# Fitting a minibinder to a helical face of a Crp/Fnr regulator

How do you cover a greasy patch while satisfying the charged and polar groups around it? That is the problem posed by this site on a Crp/Fnr family transcriptional regulator from Pseudomonadota, where helices display leucine, isoleucine and tryptophan near aspartate, lysine and glutamine. The structures and binding effects below may be plausible, but all are computed predictions, not measurements.

Target sequence: MRTMAENERSGSTAEDDEGGAVVRGSRIDAAWKGLPECRACGIRDLALFADLEEADFKLIHLPIEELSYGAGAVLYNAGDPARAVMSLRGGLVKLVQYLGDGSQRIVRLVRPGDSIGLEATLQDSYEHTAVFLQPGMVCRIPVEVVRRLNDETPRLHHQLITRWHRSLKQADDWLTGLSTGNARARVARLLLHLPREATADGTPICVLFSREDLGAMLGVTTETASRIIAEMKRSGVINERKFNQFACDDDALRSLSGE

Starting binder, 89 residues: HLSPDEQVERAYHRYKRAGPSSLVFALRLGFLMYYGEVSPEQSYKRLREFASEVSEEERKEVVKKLKRMMKFLSPEAAKIFEKVIEAIQ

Predicted structure:
């Protein structure tokens, strides 16, 4: 997706996927200058900025970057300097803690509209590794921009508190959903949790990720995850429209989830 | 349909059962108090109990991080977290 500030001159593309490589969006220069096209600028859709007024956007003194990532790309590693807060614009991100034996513990699944890296307001390093499960995009907001807005307008702190609260609640809900029921029930809950995207005919679809990631996320083998997906396809609970993109019968999924 | 006291107890039991970290527990109760979802009196009780159970180093680190976050809060929200810090210290 391109913002008003990401004009054709930038030349950035979403196809750079080399080893965590970032496909760069252009800077959002128009927001810094208060120009009329700022009202159409994508940064105005960010939940963190939802309460800002027109004059507040003039306080943004450092670039806010729109960055694109491929599936498997690392947004940041645990221990990296925490210098930015991010908002997920598209895709799906896992926050993970890698254990000593090489296995992973999923802390939170991050969906479009959610914030990532809020710990930059608390500490100097990121707490977990953030990895894209699907191709996607973030808006990267330097912590210095957050600090200046908070110092010079009263209109940021409500959303900052709200983003923290939602982030913690999502982690709690995620842990609860992953810790109960048999494997099929857990797959069903995950599918219900995934974002739905509109298609040309209006049927919502979810875009799934690798069976390896699905298994690791739910604590089952890749083979078990593949078998359950195949069973759900055969029974009509999910209907594959394109490779790894499914129309879901949400009532059937809720039944399988133990509702 | 949990009462405000019961919500505090659920948060505390999740923390004790190897759920969220000490910082997340303190943040969670602070935000719940800010939104009026839990009993402040029961929350302070469990925060004092938490403080008696963790190492001095962990307690100090939690307090340090809470103070950093307070820089980003309205005065009203910051007062809630001042009380959280008082209960922990």

The binder's second helix lies along the target helix carrying Ile161, Trp164 and Leu168, while its fourth meets the target around Leu122 and Asn150. Every residue numbered above 100 belongs to the target, and all others named here are the binder's. Each candidate is built from, and compared with, the best design so far.

## The end of helix 4 and the adjoining loop

The first candidate, p.Phe72Arg, underperforms the start in silico. Binder Phe72 rests against target Thr121, Arg147, Asn150 and Leu160, whereas the arginine variant cannot be placed reliably. A positive charge is probably unwelcome in a partly nonpolar niche that already includes an arginine.

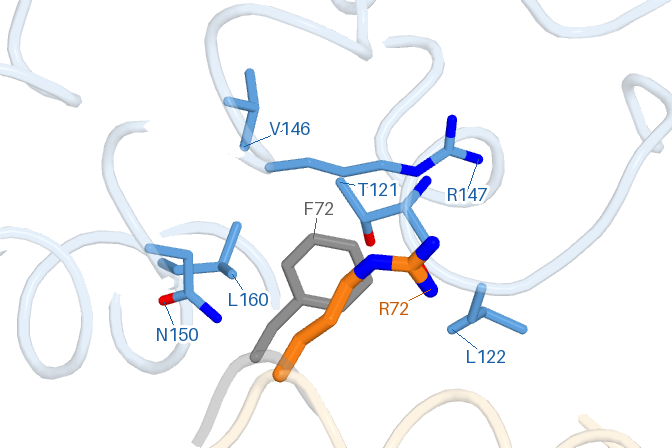
The p.Phe72Arg site, with the old side chain gray, the new one orange, and target residues including Thr121, Arg147 and Leu160 blue. Each close-up shows one of several predicted models, with close polar atoms joined by dashes; a bond that most other predictions lack is treated as absent in the text.

Pairing p.Lys65Leu with p.Phe72Ser comes out about level in silico. Leu65 gives up lysine's hydrogen bond to target Gln123, and Ser72 trades the ring's packing for a hydrogen bond to Asn150. Elsewhere, binder Met69 reaches Trp164, but the polar links from Tyr35 to Thr162, Arg68 to Asp124 and the Lys71 backbone to Asn150 disappear. Gains may offset losses, and neither mutation is kept.

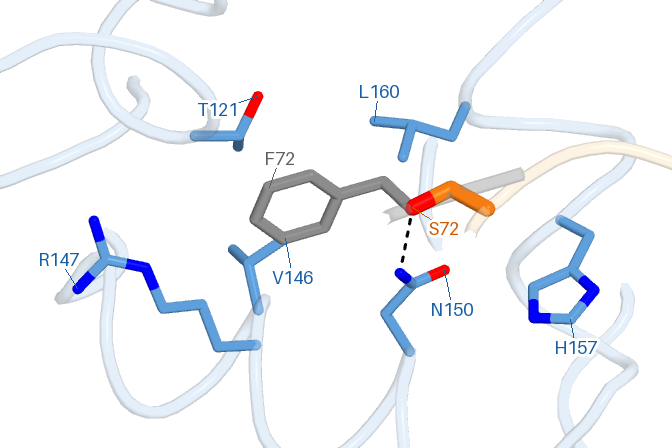
The p.Phe72Ser site among target Thr121, Arg147, Asn150 and His157.

With p.Tyr34Phe as its partner, p.Phe72Ser underperforms in silico. Tyr34, on helix 2, originally touches target Ile161, but this variant yields no trustworthy complex to inspect. Losing the ring at 72 could contribute, although the previous candidate shows that serine there can be tolerated.

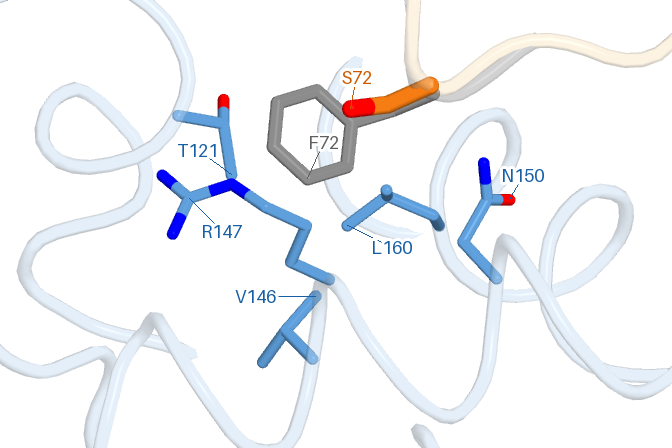
The p.Phe72Ser mutation overlaid on the earlier design's pose, near target Thr121, Asn150 and Leu160.

On its own, p.Leu73Trp underperforms in silico. Leu73 sits in the loop after helix 4, against target Ile161, and with tryptophan the binder's placement becomes uncertain. The indole may be too bulky for this corner.

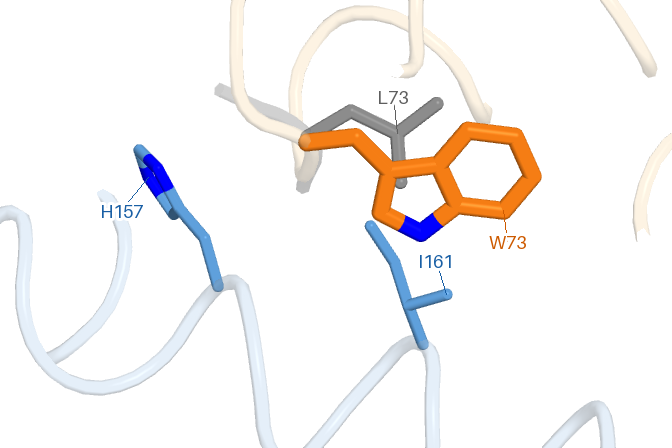
The p.Leu73Trp site beside target His157 and Ile161.

The candidate carrying p.Lys71Met and p.Leu73Phe also underperforms in silico, with no dependable binding geometry. Lys71 bonds to target Asn150 through its backbone, which methionine could do in principle. That makes another aromatic ring at 73 a reasonable suspect, though the two effects are not separated.

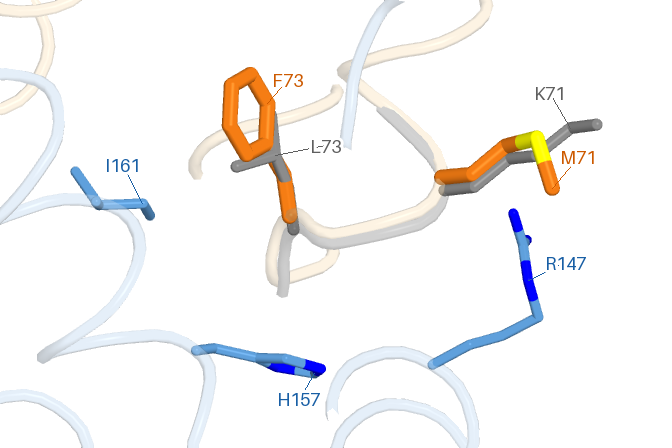
The p.Leu73Phe and p.Lys71Met sites with target Arg147, His157 and Ile161.

## The contact faces of helices 2 and 4

Introducing p.Met69Ser makes the binder underperform in silico. Met69 leans from helix 4 onto target Leu122, while the serine variant finds no convincing orientation. A short, polar side chain presumably leaves that leucine poorly covered.

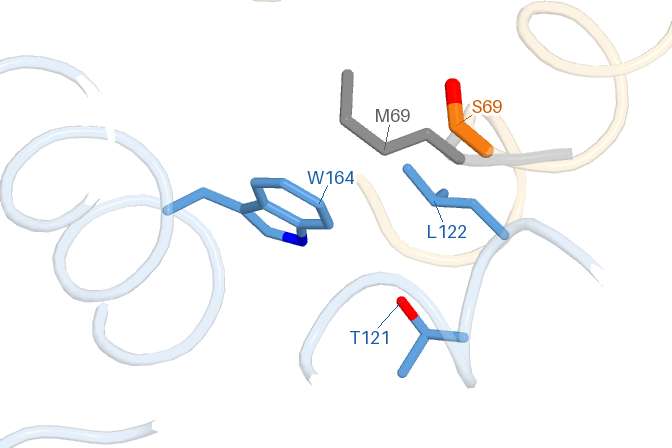
The p.Met69Ser site facing target Thr121, Leu122 and Trp164.

Together, p.Tyr35Leu and p.Met69Ile underperform in silico. Binder Tyr35 lies against target Ile161 and His165 and hydrogen-bonds to Thr162. Leucine has neither its ring nor its hydroxyl, and isoleucine at 69 branches close to the helix backbone. Either could hurt, but the new contacts cannot be modelled with confidence.

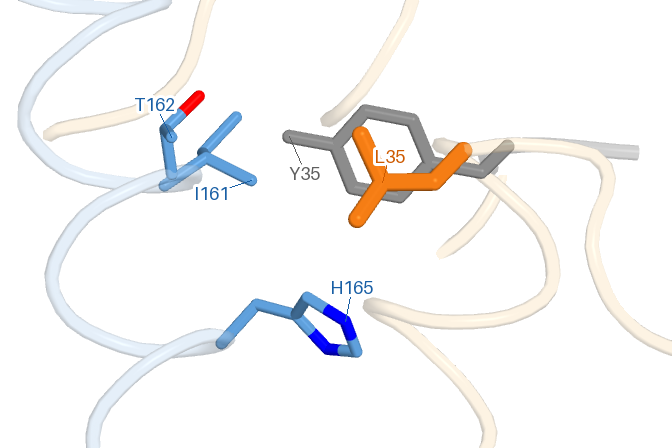
The p.Tyr35Leu site with target Ile161, Thr162 and His165.

Next come p.Arg28Asn and p.Arg68Lys, which underperform in silico and leave the pose unresolved. Arg28 on helix 2 forms a salt bridge with target Asp172, while Arg68 on helix 4 pairs with Asp124 and hydrogen-bonds to the Leu122 backbone. Asparagine loses charge and reach, and lysine offers fewer hydrogen-bond donors, so both anchors may suffer.

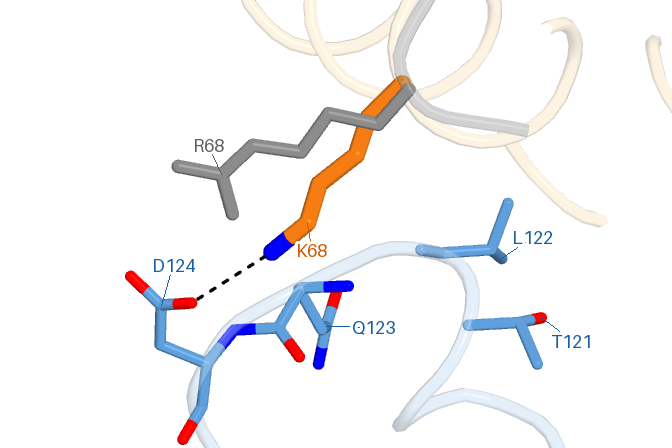
The p.Arg68Lys site alongside target Leu122, Gln123 and Asp124.

Combining p.Tyr34Phe with p.Met69Leu outperforms the start in silico, and both are carried forward. Phe34 retains the contact with target Ile161, while Leu69 touches Trp164 as well as Leu122. Leucine may fit between these hydrophobic residues better than methionine, serine or isoleucine, but the credit belongs to the pair of mutations.

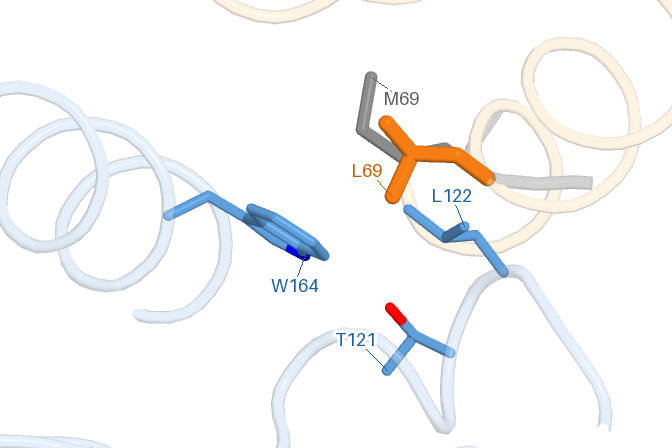
The p.Met69Leu site near target Thr121, Leu122 and Trp164.

## Around the target's Asp172 and His165

On this new background, p.Arg28Leu underperforms by a wide margin in silico. Leucine cannot replace the salt bridge from binder Arg28 to target Asp172, and no reliable complex emerges. Along with the earlier asparagine variant, this suggests that the position needs a long, positively charged side chain.

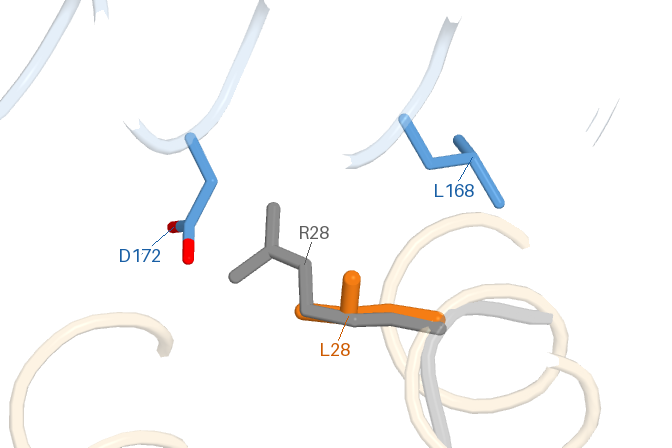
The p.Arg28Leu mutation overlaid on the earlier design's pose, beside target Leu168 and Asp172.

In helix 1, p.Arg14Ile and p.Ala18Gly roughly tie with the best design so far in silico and are not retained. Ile14 still touches target Asp172, but loses arginine's salt bridge to it and the hydrogen bond to Thr176. Position 18 only grazes Arg105 either way. A new salt bridge between binder Arg10 and target Asp173 may compensate.

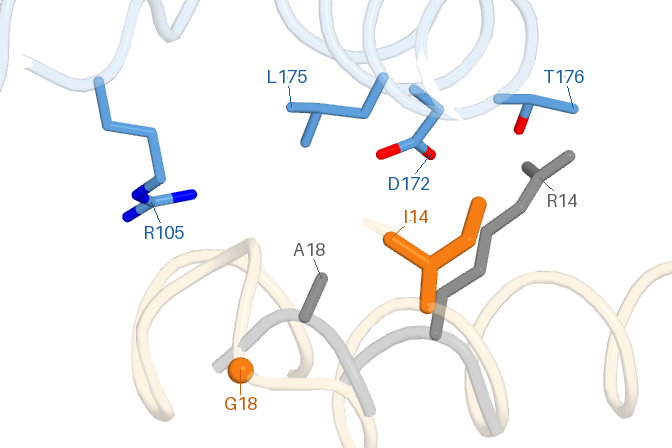
The p.Arg14Ile and p.Ala18Gly sites with target Arg105, Asp172, Leu175 and Thr176.

In helix 2, p.Leu32Ala and p.Phe34Tyr outperform the best design so far in silico. Both are kept, returning position 34 to its starting tyrosine. The contacts do not explain the gain: before and after, residue 32 just brushes target His165 and residue 34 rests on Ile161.

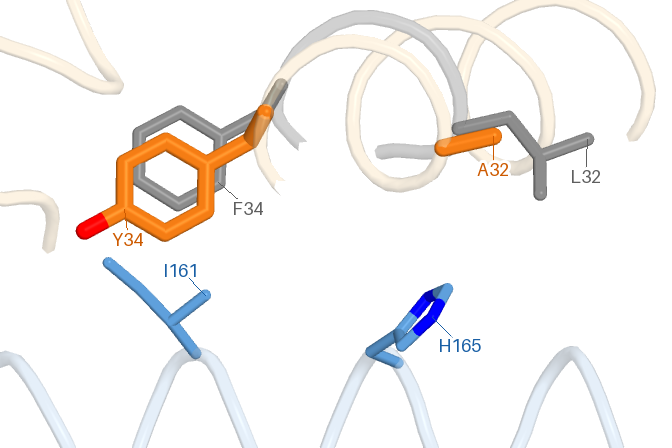
The p.Phe34Tyr and p.Leu32Ala sites next to target Ile161 and His165.

## The target's Gln123 loop and the interface rim

The single mutation p.Lys65His underperforms heavily in silico. Histidine sits against target Leu122 and Gln123 without lysine's hydrogen bond to the latter. Binder Leu27 also loses contact with Leu122, as does Arg68 with Gln123. Since leucine at 65 is tolerated in an earlier pair, the missing bond may be only part of the cause, and a rigid ring may disturb neighbouring packing.

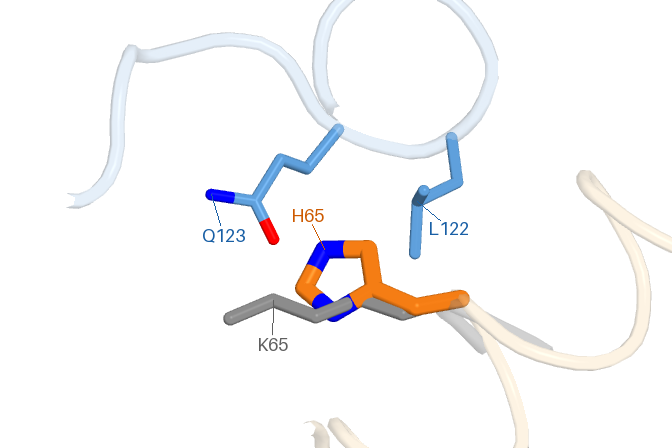
The p.Lys65His site beside target Leu122 and Gln123.

With p.Pro20Val, in the loop between helices 1 and 2, the candidate outperforms in silico and becomes the best design so far. Proline has no consistent target contact, and valine only skims Arg105 and Leu175. The new packing lies elsewhere: binder Tyr15 meets target Asp172, and Leu23 and Lys65 meet Leu122. Releasing proline's backbone constraint may let the helices settle more closely.

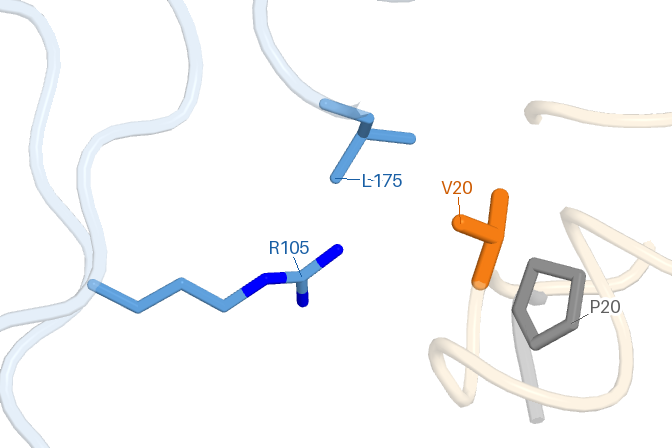
The p.Pro20Val site near target Arg105 and Leu175.

Adding p.Arg14Met and p.Lys65Phe gives a candidate that underperforms badly in silico and cannot be positioned with any certainty. Neither new side chain can reproduce the polar bonds from Arg14 to target Asp172 and Thr176, or from Lys65 to Gln123. The result is consistent with rings fitting poorly at 65, without isolating that effect.

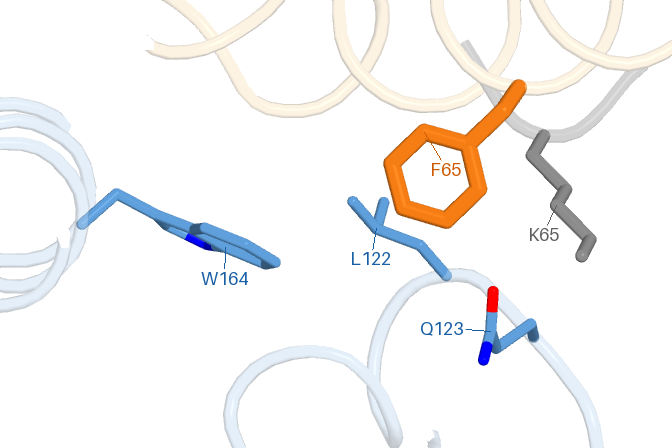
The p.Lys65Phe site with target Leu122, Gln123 and Trp164.

The pair p.Glu37Thr and p.Arg68Lys strongly underperforms in silico. Glu37, in the loop after helix 2, hydrogen-bonds to target His165 and forms a salt bridge with Lys169, whereas threonine makes no lasting contact. Lys68 keeps the Asp124 salt bridge and Leu122 contact but leaves Gln123. Packing is also lost between binder Tyr15 and target Asp172, Leu23 and Leu122, and Leu27 and Leu168. Losing the glutamate is a plausible cause, though lysine at 68 appears in an earlier underperforming pair too.

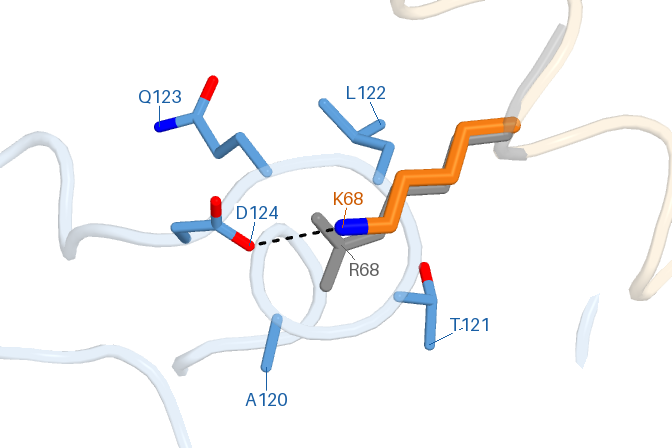
The p.Arg68Lys site along target residues Ala120 to Asp124.

## What this target wants from a binder

The best design overall carries p.Pro20Val, p.Leu32Ala and p.Met69Leu. It far outperforms the start in silico, and its interface is predicted with confidence.

Final sequence: HLSPDEQVERAYHRYKRAGVSSLVFALRLGFAMYYGEVSPEQSYKRLREFASEVSEEERKEVVKKLKRLMKFLSPEAAKIFEKVIEAIQ

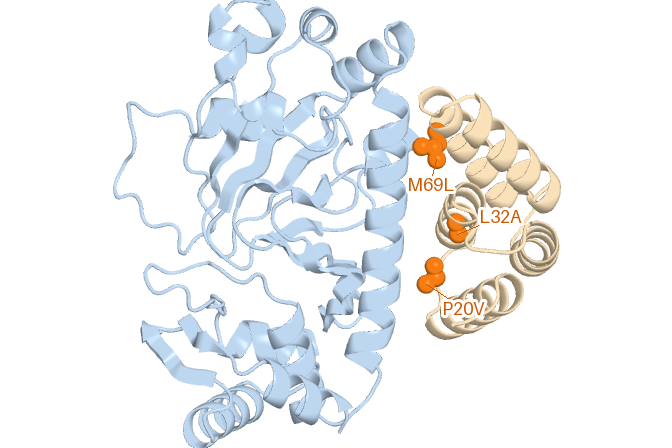
The whole final complex, with the target pale blue, the binder pale orange, and side chains that differ from the start as orange spheres.

The predictions favor a hydrophobic centre. Binder Leu27 and Phe31 cover target Trp164 and Leu168, Leu69 spans Leu122 and Trp164, and Tyr34 and Tyr35 cover Ile161, with Tyr35 also bonding to Thr162. Phe72 fills the niche lined by Val143, Val146 and Leu160.

Around that centre, they favor long, charged side chains with matching target partners: Arg28 with Asp172, Arg68 with Asp124, Glu37 with Lys169, and Lys65 with Gln123. Arg14 also pairs with Asp172 but appears more replaceable. Valine at 20 is favored despite minimal contact, as is alanine at 32 when introduced with Tyr34.

Single mutations argue against arginine at 72, tryptophan at 73, serine at 69 and, most strongly, leucine at 28 or histidine at 65. Less certainly, because the evidence comes from paired mutations, the predictions also favor keeping Tyr35, Glu37 and Arg68 and avoiding phenylalanine at 65 and 73.